Designing a minibinder against a DsbA-like thioredoxin domain

A loop cysteine sits beneath a binder tyrosine at this site, among greasy patches and charged side chains. The target is a DsbA-like thioredoxin domain-containing protein from Actinomycetes, and the binder is a helical minibinder of 80 residues. All structures here are computed, so the binding outcomes are predictions rather than measurements.

Target: MHRPHRVEVVLDFVCVHCYLGFTRYLRAVRRYRADGGTVETVLRPVQLRPQASPAGEPLVEVWARERGAAVAARLADDASFGADDGLELNFRRAVFTNTFDAHRLAAQACALGKGEEMAERLFRAYFADGLNIADSTVLDRLAAETGIMTTGGGAEALQAELARVRALDLPVPPVLLLAGGPVLSGEIREDDVLAALGE

Starting binder: SEFDRIIRALFRELEKYDPSDVEKVLEVVREALPEITDKEWEFLKKEIERIAKENKDDPKSFRRELRFAIYYFLGEYGFR

Modelled complex:
């Protein structure tokens, strides 16, 4: 019989490798559940750019400043990453921003058993929809779409959790910590997740 | 992945040196990224110097923050 699993998923919403890894994770979890398994997903926050402004800035402009115009144009036009996994990446529309409040919403969703749906939605909002996921109006809309009433609290708890997770000295995200099982990180493969869940 | 291998090799090389030797850290990082442009290096160098200053008395914290900064740079879709 399937052992109940609790999986801690360490990610940031502006990280494209996290989006791919989470997408593959969710497929493995859905397959495991279809076979009668039980999984609780717990989102653990990390910010790759904690100094980013919540006002937001077009990602292409960030890339042009950091990498130069030619590299920025090449990156902006490449939609091939994750295409085999169904990722829609609209980099030219993406608004690079601070992810603190997105993580706060994700933590609230996790407390209500809706962390998986909310995390997937936050990734799509950033990578596909060109939404600023630090904007409170955007986050309120995403909460409503997932049936969540937002609260104004949790900032101090999230800051403590960010510090705690960063101090764990984990591999760089995405990281999957399966309770009683392996640590999976970097290039997440759907079948490796499913196999680890079945152990 | 290719960038996981770069990160692991880079940090294995950095273990050979004093983490407080920021000039050596910069040299090792640049050598690990032979296709890095002058513009990209300008940005990354400033980030490494900021991290070193902010973590000058905590080598474990410096290495952790350096790993995140380099991961962000490589994981920003453009290195494979």
């Amino acid at each position: 019989m399937h052992r109940p699993h609790r999986v801690e998923v360490v990610l940031d919403f502006v990280c494209v490798h996290c989006y791919l890894g989470f997408t593959r994770y969710l497929r493995a979890v859905r397959r495991y559940r279809a076979d009668g398994g039980t999984v609780e997903t717990v989102l653990r926050p990390v910010q790759l750019r904690p100094q980013a402004s919540p006002a937001g800035e077009p990602l292409v402009e960030v890339w042009a400043r950091e990498r130069g115009a030619a590299v920025a144009a090449r990156l902006a036009d490449d939609a091939s990453f994750g295409a085999d996994d169904g990722l829609e990446l609209n980099f030219r529309r993406a608004v690079f921003t601070n992810t603190f409040d997105a993580h706060r919403l994700a933590a609230q969703a996790c407390a209500l058993g809706k962390g998986e749906e909310m995390a997937e939605r936050l990734f799509r909002a950033y990578f596909a929809d060109g939404l600023n996921i630090a904007d409170s109006t955007v986050l309120d809309r995403l909460a409503a779409e997932t049936g969540i009433m937002t609260t104004g609290g949790g900032a101090e708890a999230l800051q403590a959790e960010l510090a705690r997770v960063r101090a764990l000295d984990l591999p760089v995200p995405p990281v999957l910590l399966l309770a009683g099982g392996p640590v999976l990180s970097g290039e997440i493969r759907e079948d490796d997740v499913l196999a680890a869940l079945g152990e | 992945s290719e960038f996981d291998r770069i990160i692991r090799a880079l940090f294995r090389e950095l273990e050979k040196y004093d983490p407080s030797d920021v000039e050596k850290v910069l040299e090792v990082v640049r050598e690990a990224l032979p296709e890095i442009t002058d513009k990209e290096w300008e940005f990354l160098k400033k980030e490494i110097e900021r991290i070193a200053k902010e973590n000058k008395d905590d080598p474990k914290s410096f290495r952790r923050e350096l790993r995140f900064a380099i991961y962000y740079f490589l994981g920003e879709y453009g290195f494979r």

Each variant is made from the best design so far and compared with it. Only improvements are carried forward.

1. Problem: Binder Phe68, on helix 4, rests against target Val46, Leu48, Arg166 and Pro173. Would I regret ordering F68L? Solution: Not really; predicted binding is about unchanged. Leucine keeps only Leu48, which binder Tyr72 now also touches, so the ring seems dispensable.

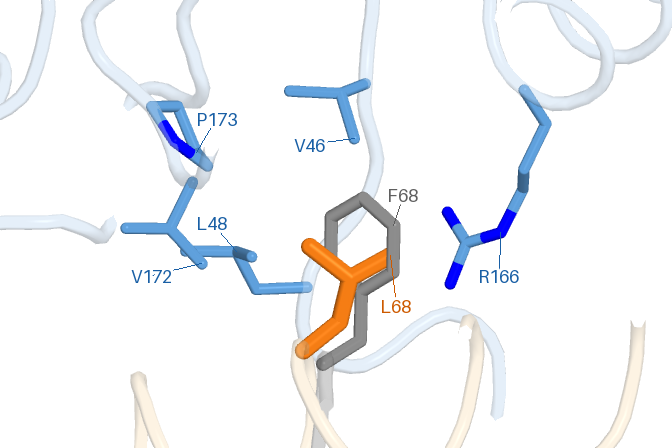
F68L, with the old side chain gray, the new one orange, and target residues including Leu48 and Pro173 blue. Here and below, any dashes link polar atoms that lie close in one sampled model; a bond that most other predictions lack is treated as absent in the text.

2. Problem: Binder Glu65 forms a salt bridge with target Arg166. Is binding better after E65Q? Solution: No, it is predicted to be far worse. Neutral glutamine finds no lasting partner, and binder Phe68 and Tyr71 lose some packing. The charge pair probably anchors helix 4.

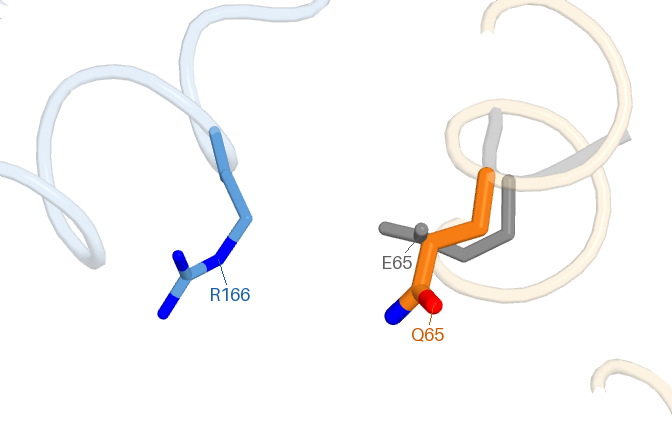
E65Q beside target Arg166.

3. Problem: Binder Glu40, on helix 3, pairs with target Arg67, as binder Glu65 does with target Arg166. Does E40D/E65Y help or hurt? Solution: It hurts predicted binding greatly. No reliable complex emerges, so the new contacts are unknown. Losing the Glu65 charge is a plausible cause, though E40D may contribute.

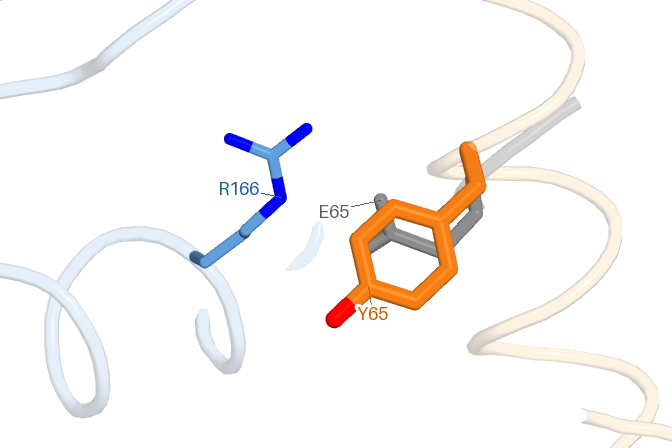
E65Y laid onto the earlier pose, beside target Arg166.

4. Problem: Binder Phe68 covers the patch around target Leu48, while binder Tyr72 touches target Phe96 and hydrogen-bonds to Arg49. Is F68Y/Y72D stronger or weaker? Solution: Neither; modelled binding is about equal. Tyr68 adds target Val172, and Asp72 leaves Phe96 but forms a salt bridge with Arg49. Gains and losses may cancel.

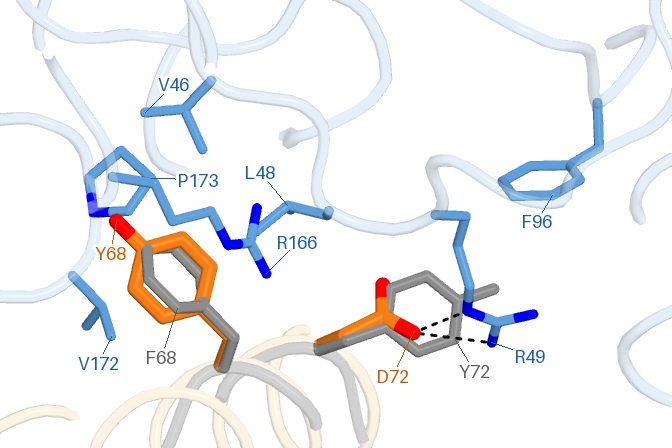
F68Y/Y72D among target Leu48, Arg49, Phe96 and Val172.

5. Problem: Binder Phe43, on helix 3, leans on target Glu66. What affinity change is expected for F43R? Solution: A large predicted decrease. Arginine pairs with Glu66 but also approaches target Arg49, where repulsion may outweigh the new salt bridge. The lost ring could matter too.

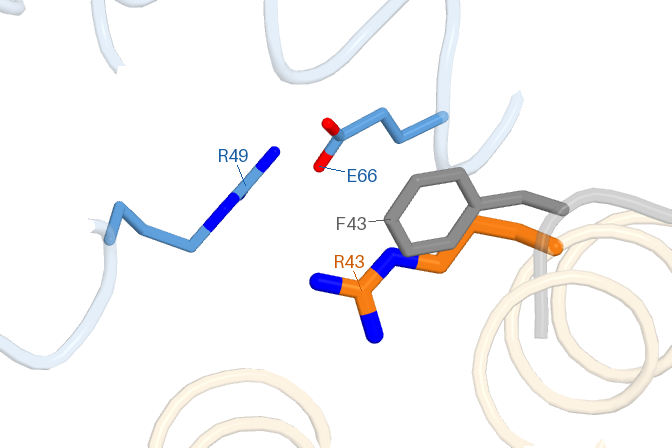
F43R with target Arg49 and Glu66.

6. Problem: Binder Tyr77 touches target Val16, Phe81 and Phe91 and hydrogen-bonds to Asp78. Does Y77K make a better binder? Solution: No, the prediction is much the same. Lysine only grazes target Leu75, though a new salt bridge between binder Glu76 and target Arg67 may compensate.

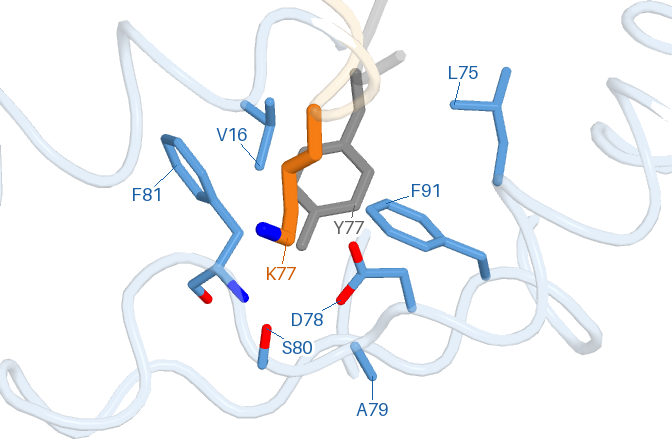
Y77K near target Val16, Leu75, Asp78 and Phe81.

7. Problem: Would I regret Y77E, which replaces that same tyrosine beside target Asp78 and the greasy patch? Solution: Not really; computed binding holds. Glutamate likewise just brushes target Leu75. With either charge tolerated, the tyrosine's contacts seem to add little overall.

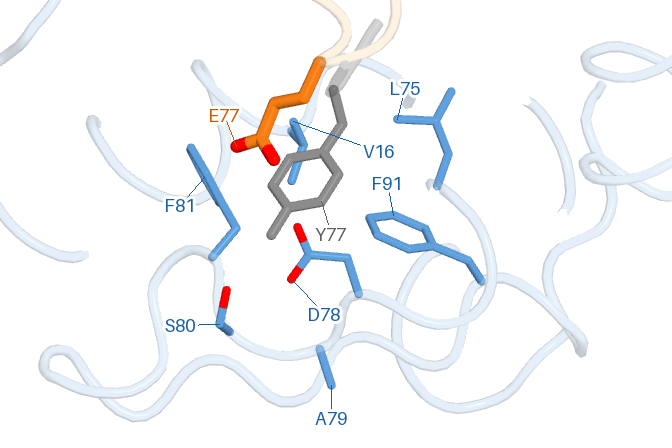
Y77E near target Leu75, Asp78, Phe81 and Phe91.

8. Problem: Binder Glu65 pairs with target Arg166, while binder Glu76 has no stable partner. Is binding better after E65Q/E76M? Solution: No, the prediction is far worse. Met76 reaches target Trp63, but the Arg166 bridge disappears. E65Q alone fares similarly, making it the likely cause.

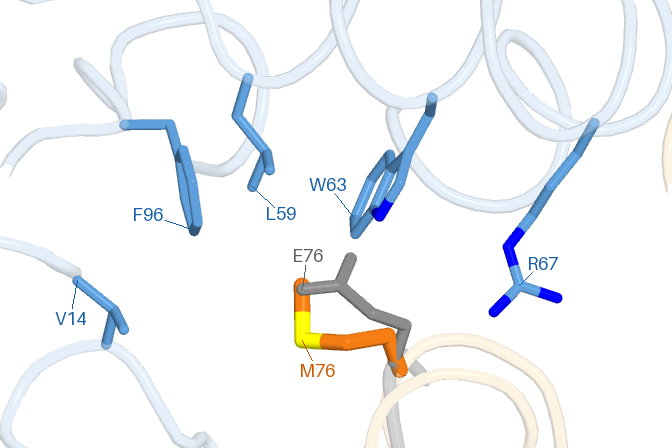
E76M among target Trp63, Arg67 and Phe96.

9. Problem: On helix 1, binder Phe3 touches target His17, and binder Asp4 hydrogen-bonds to the backbone of target Glu187. Does F3L/D4E help or hurt? Solution: Neither, by prediction. Leu3 skims His17, while Glu4 bonds to the backbone of target Gly186 instead. This edge appears to tolerate conservative changes.

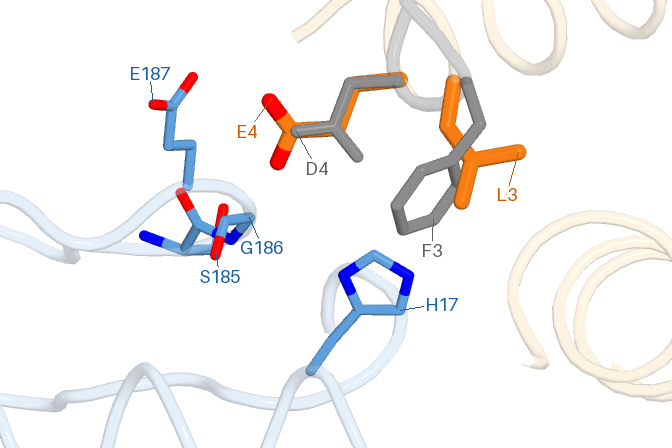
F3L/D4E beside target His17, Gly186 and Glu187.

10. Problem: Binder Phe79, at the end of helix 4, makes no lasting target contact. Is F79L stronger or weaker? Solution: Stronger, as modelled, and it becomes the best design so far. Leucine settles against target Val16, Phe81 and Phe91, perhaps fitting where the rigid ring cannot. Elsewhere, binder Phe11 gains target Val172, and binder Glu76 replaces Glu40 in pairing with target Arg67.

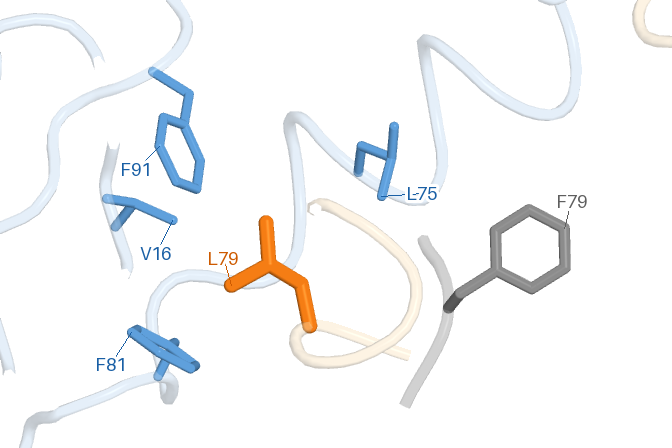
F79L, with the old binder laid onto the new pose, near target Val16, Phe81 and Phe91.

11. Problem: Binder Phe68 touches target Leu48, Arg166 and Pro173, and binder Leu79 covers the patch around target Phe81. What affinity change is expected for F68Y/L79P? Solution: None to speak of is predicted. Pro79 leaves the patch, while Tyr68 adds target Val46 and Val172. Either tyrosine compensates, or the earlier gain owes more to removing Phe79 than to leucine's packing.

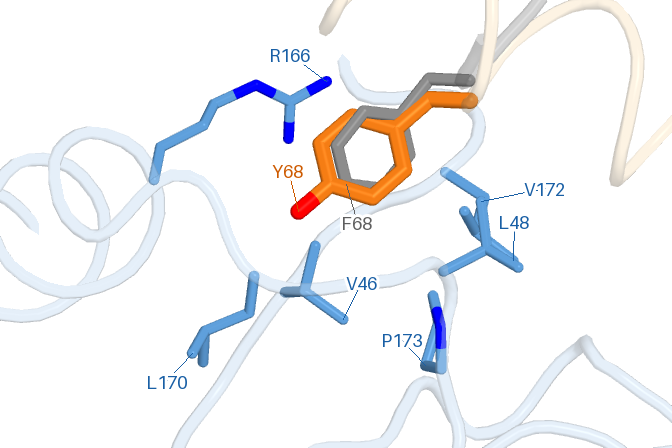
F68Y among target Val46, Leu48, Arg166 and Val172.

12. Problem: Binder Phe43 lies against target Glu66, and binder Phe73 against target Arg67. Does F43M/F73L make a better binder? Solution: No, a worse one is predicted. Both new side chains touch Glu66, and position 73 keeps its backbone hydrogen bond to Arg67. However, the binder shifts, and helix 1 loses its bonds to target Glu187. One or both rings may steady the pose.

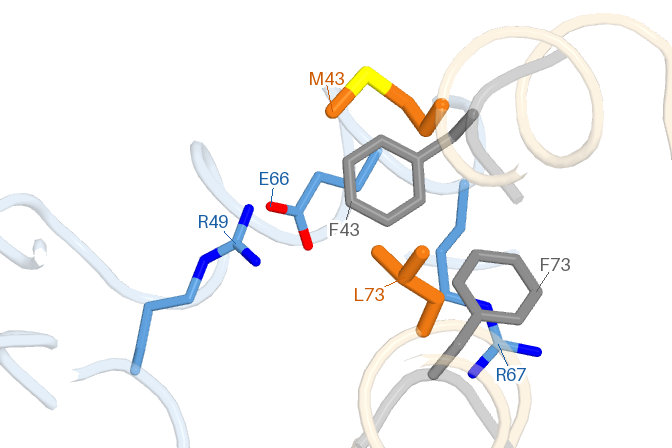
F43M/F73L with target Arg49, Glu66 and Arg67.

13. Problem: The binder's own Arg67 forms a salt bridge with target Asp169. Would I regret R67Q? Solution: Not really; expected binding stays level. Glutamine only grazes target Val172, but binder Lys60 now pairs with Asp169, probably covering the loss.

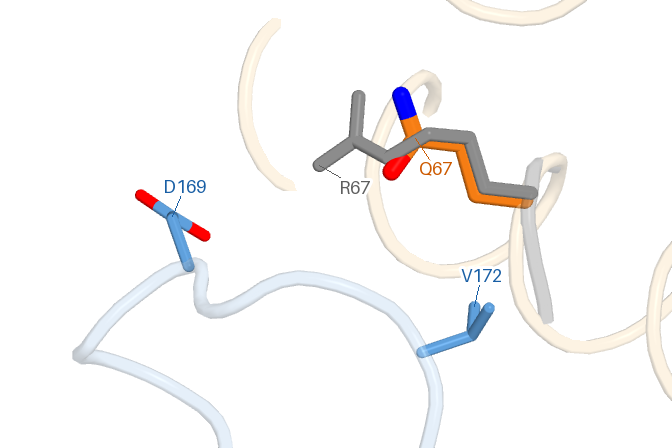
R67Q beside target Asp169 and Val172.

14. Problem: Binder Tyr72 now touches target Arg49 and Phe96 and hydrogen-bonds to Glu66. Is binding better after Y72I? Solution: No, it is predicted to be worse. Isoleucine touches only target Leu48 and Arg49, and binder Glu47 loses its bridge to Arg49. Since aspartate is tolerated here alongside F68Y, a polar interaction may be what is missing.

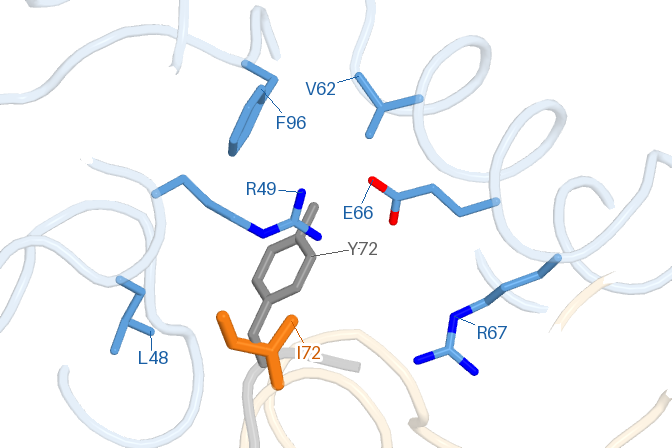
Y72I among target Leu48, Arg49, Glu66 and Phe96.

15. Problem: Binder Asp4 bonds to the backbone of target Glu187, while binder Glu76 engages target Trp63, Arg67 and Leu75. Does D4F/E76P help or hurt? Solution: It helps predicted binding, and both substitutions are kept. Phe4 lies across target His17, Gly186 and Glu187. Pro76 retains packing with Trp63 and Leu75, and binder Tyr77 gains target Val71 and a hydrogen bond to target Arg67. The added packing may outweigh the lost polar bonds, though neither substitution can be credited alone.

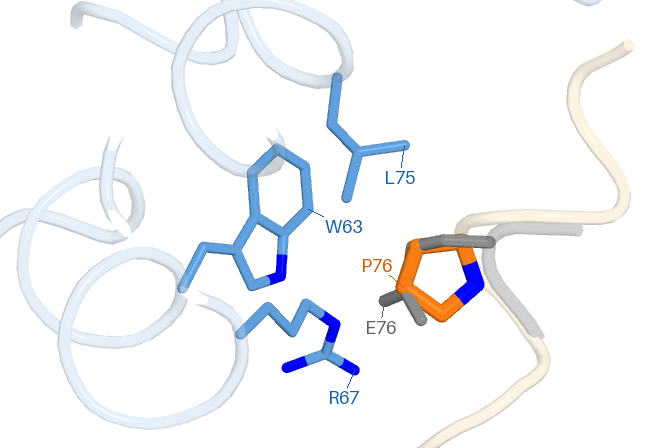
E76P beside target Trp63, Arg67 and Leu75.

The best design overall carries D4F/E76P/F79L. It is predicted to bind far better than the start, with a confidently modelled interface.

Final binder: SEFFRIIRALFRELEKYDPSDVEKVLEVVREALPEITDKEWEFLKKEIERIAKENKDDPKSFRRELRFAIYYFLGPYGLR

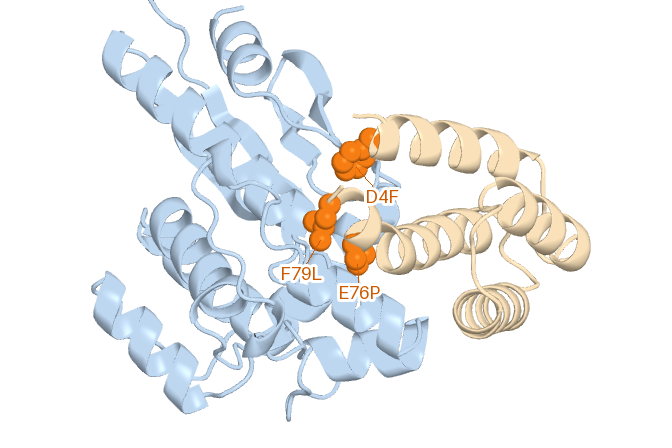
The final complex, with the target pale blue, the binder pale orange and the changed side chains as orange spheres.

The predictions favor an interface built on binder helix 4, above all an acid at position 65 facing target Arg166. They also favor a side chain capable of polar bonds at 72, and retaining the phenylalanines at 43 and 73 against target Glu66 and Arg67. Binder Tyr71 covers target Cys15 and bonds to the backbone of target Pro173, but no variant tests it.

At the edges, the predictions favor leucine over phenylalanine at binder position 79, and phenylalanine at 4 together with proline at 76. Positions 3, 67, 68 and 77 tolerate the changes tried, although Tyr77 is untested in its final arrangement. The models argue against removing the charge at 65, placing isoleucine at 72, or putting a positive charge at 43, close to target Arg49.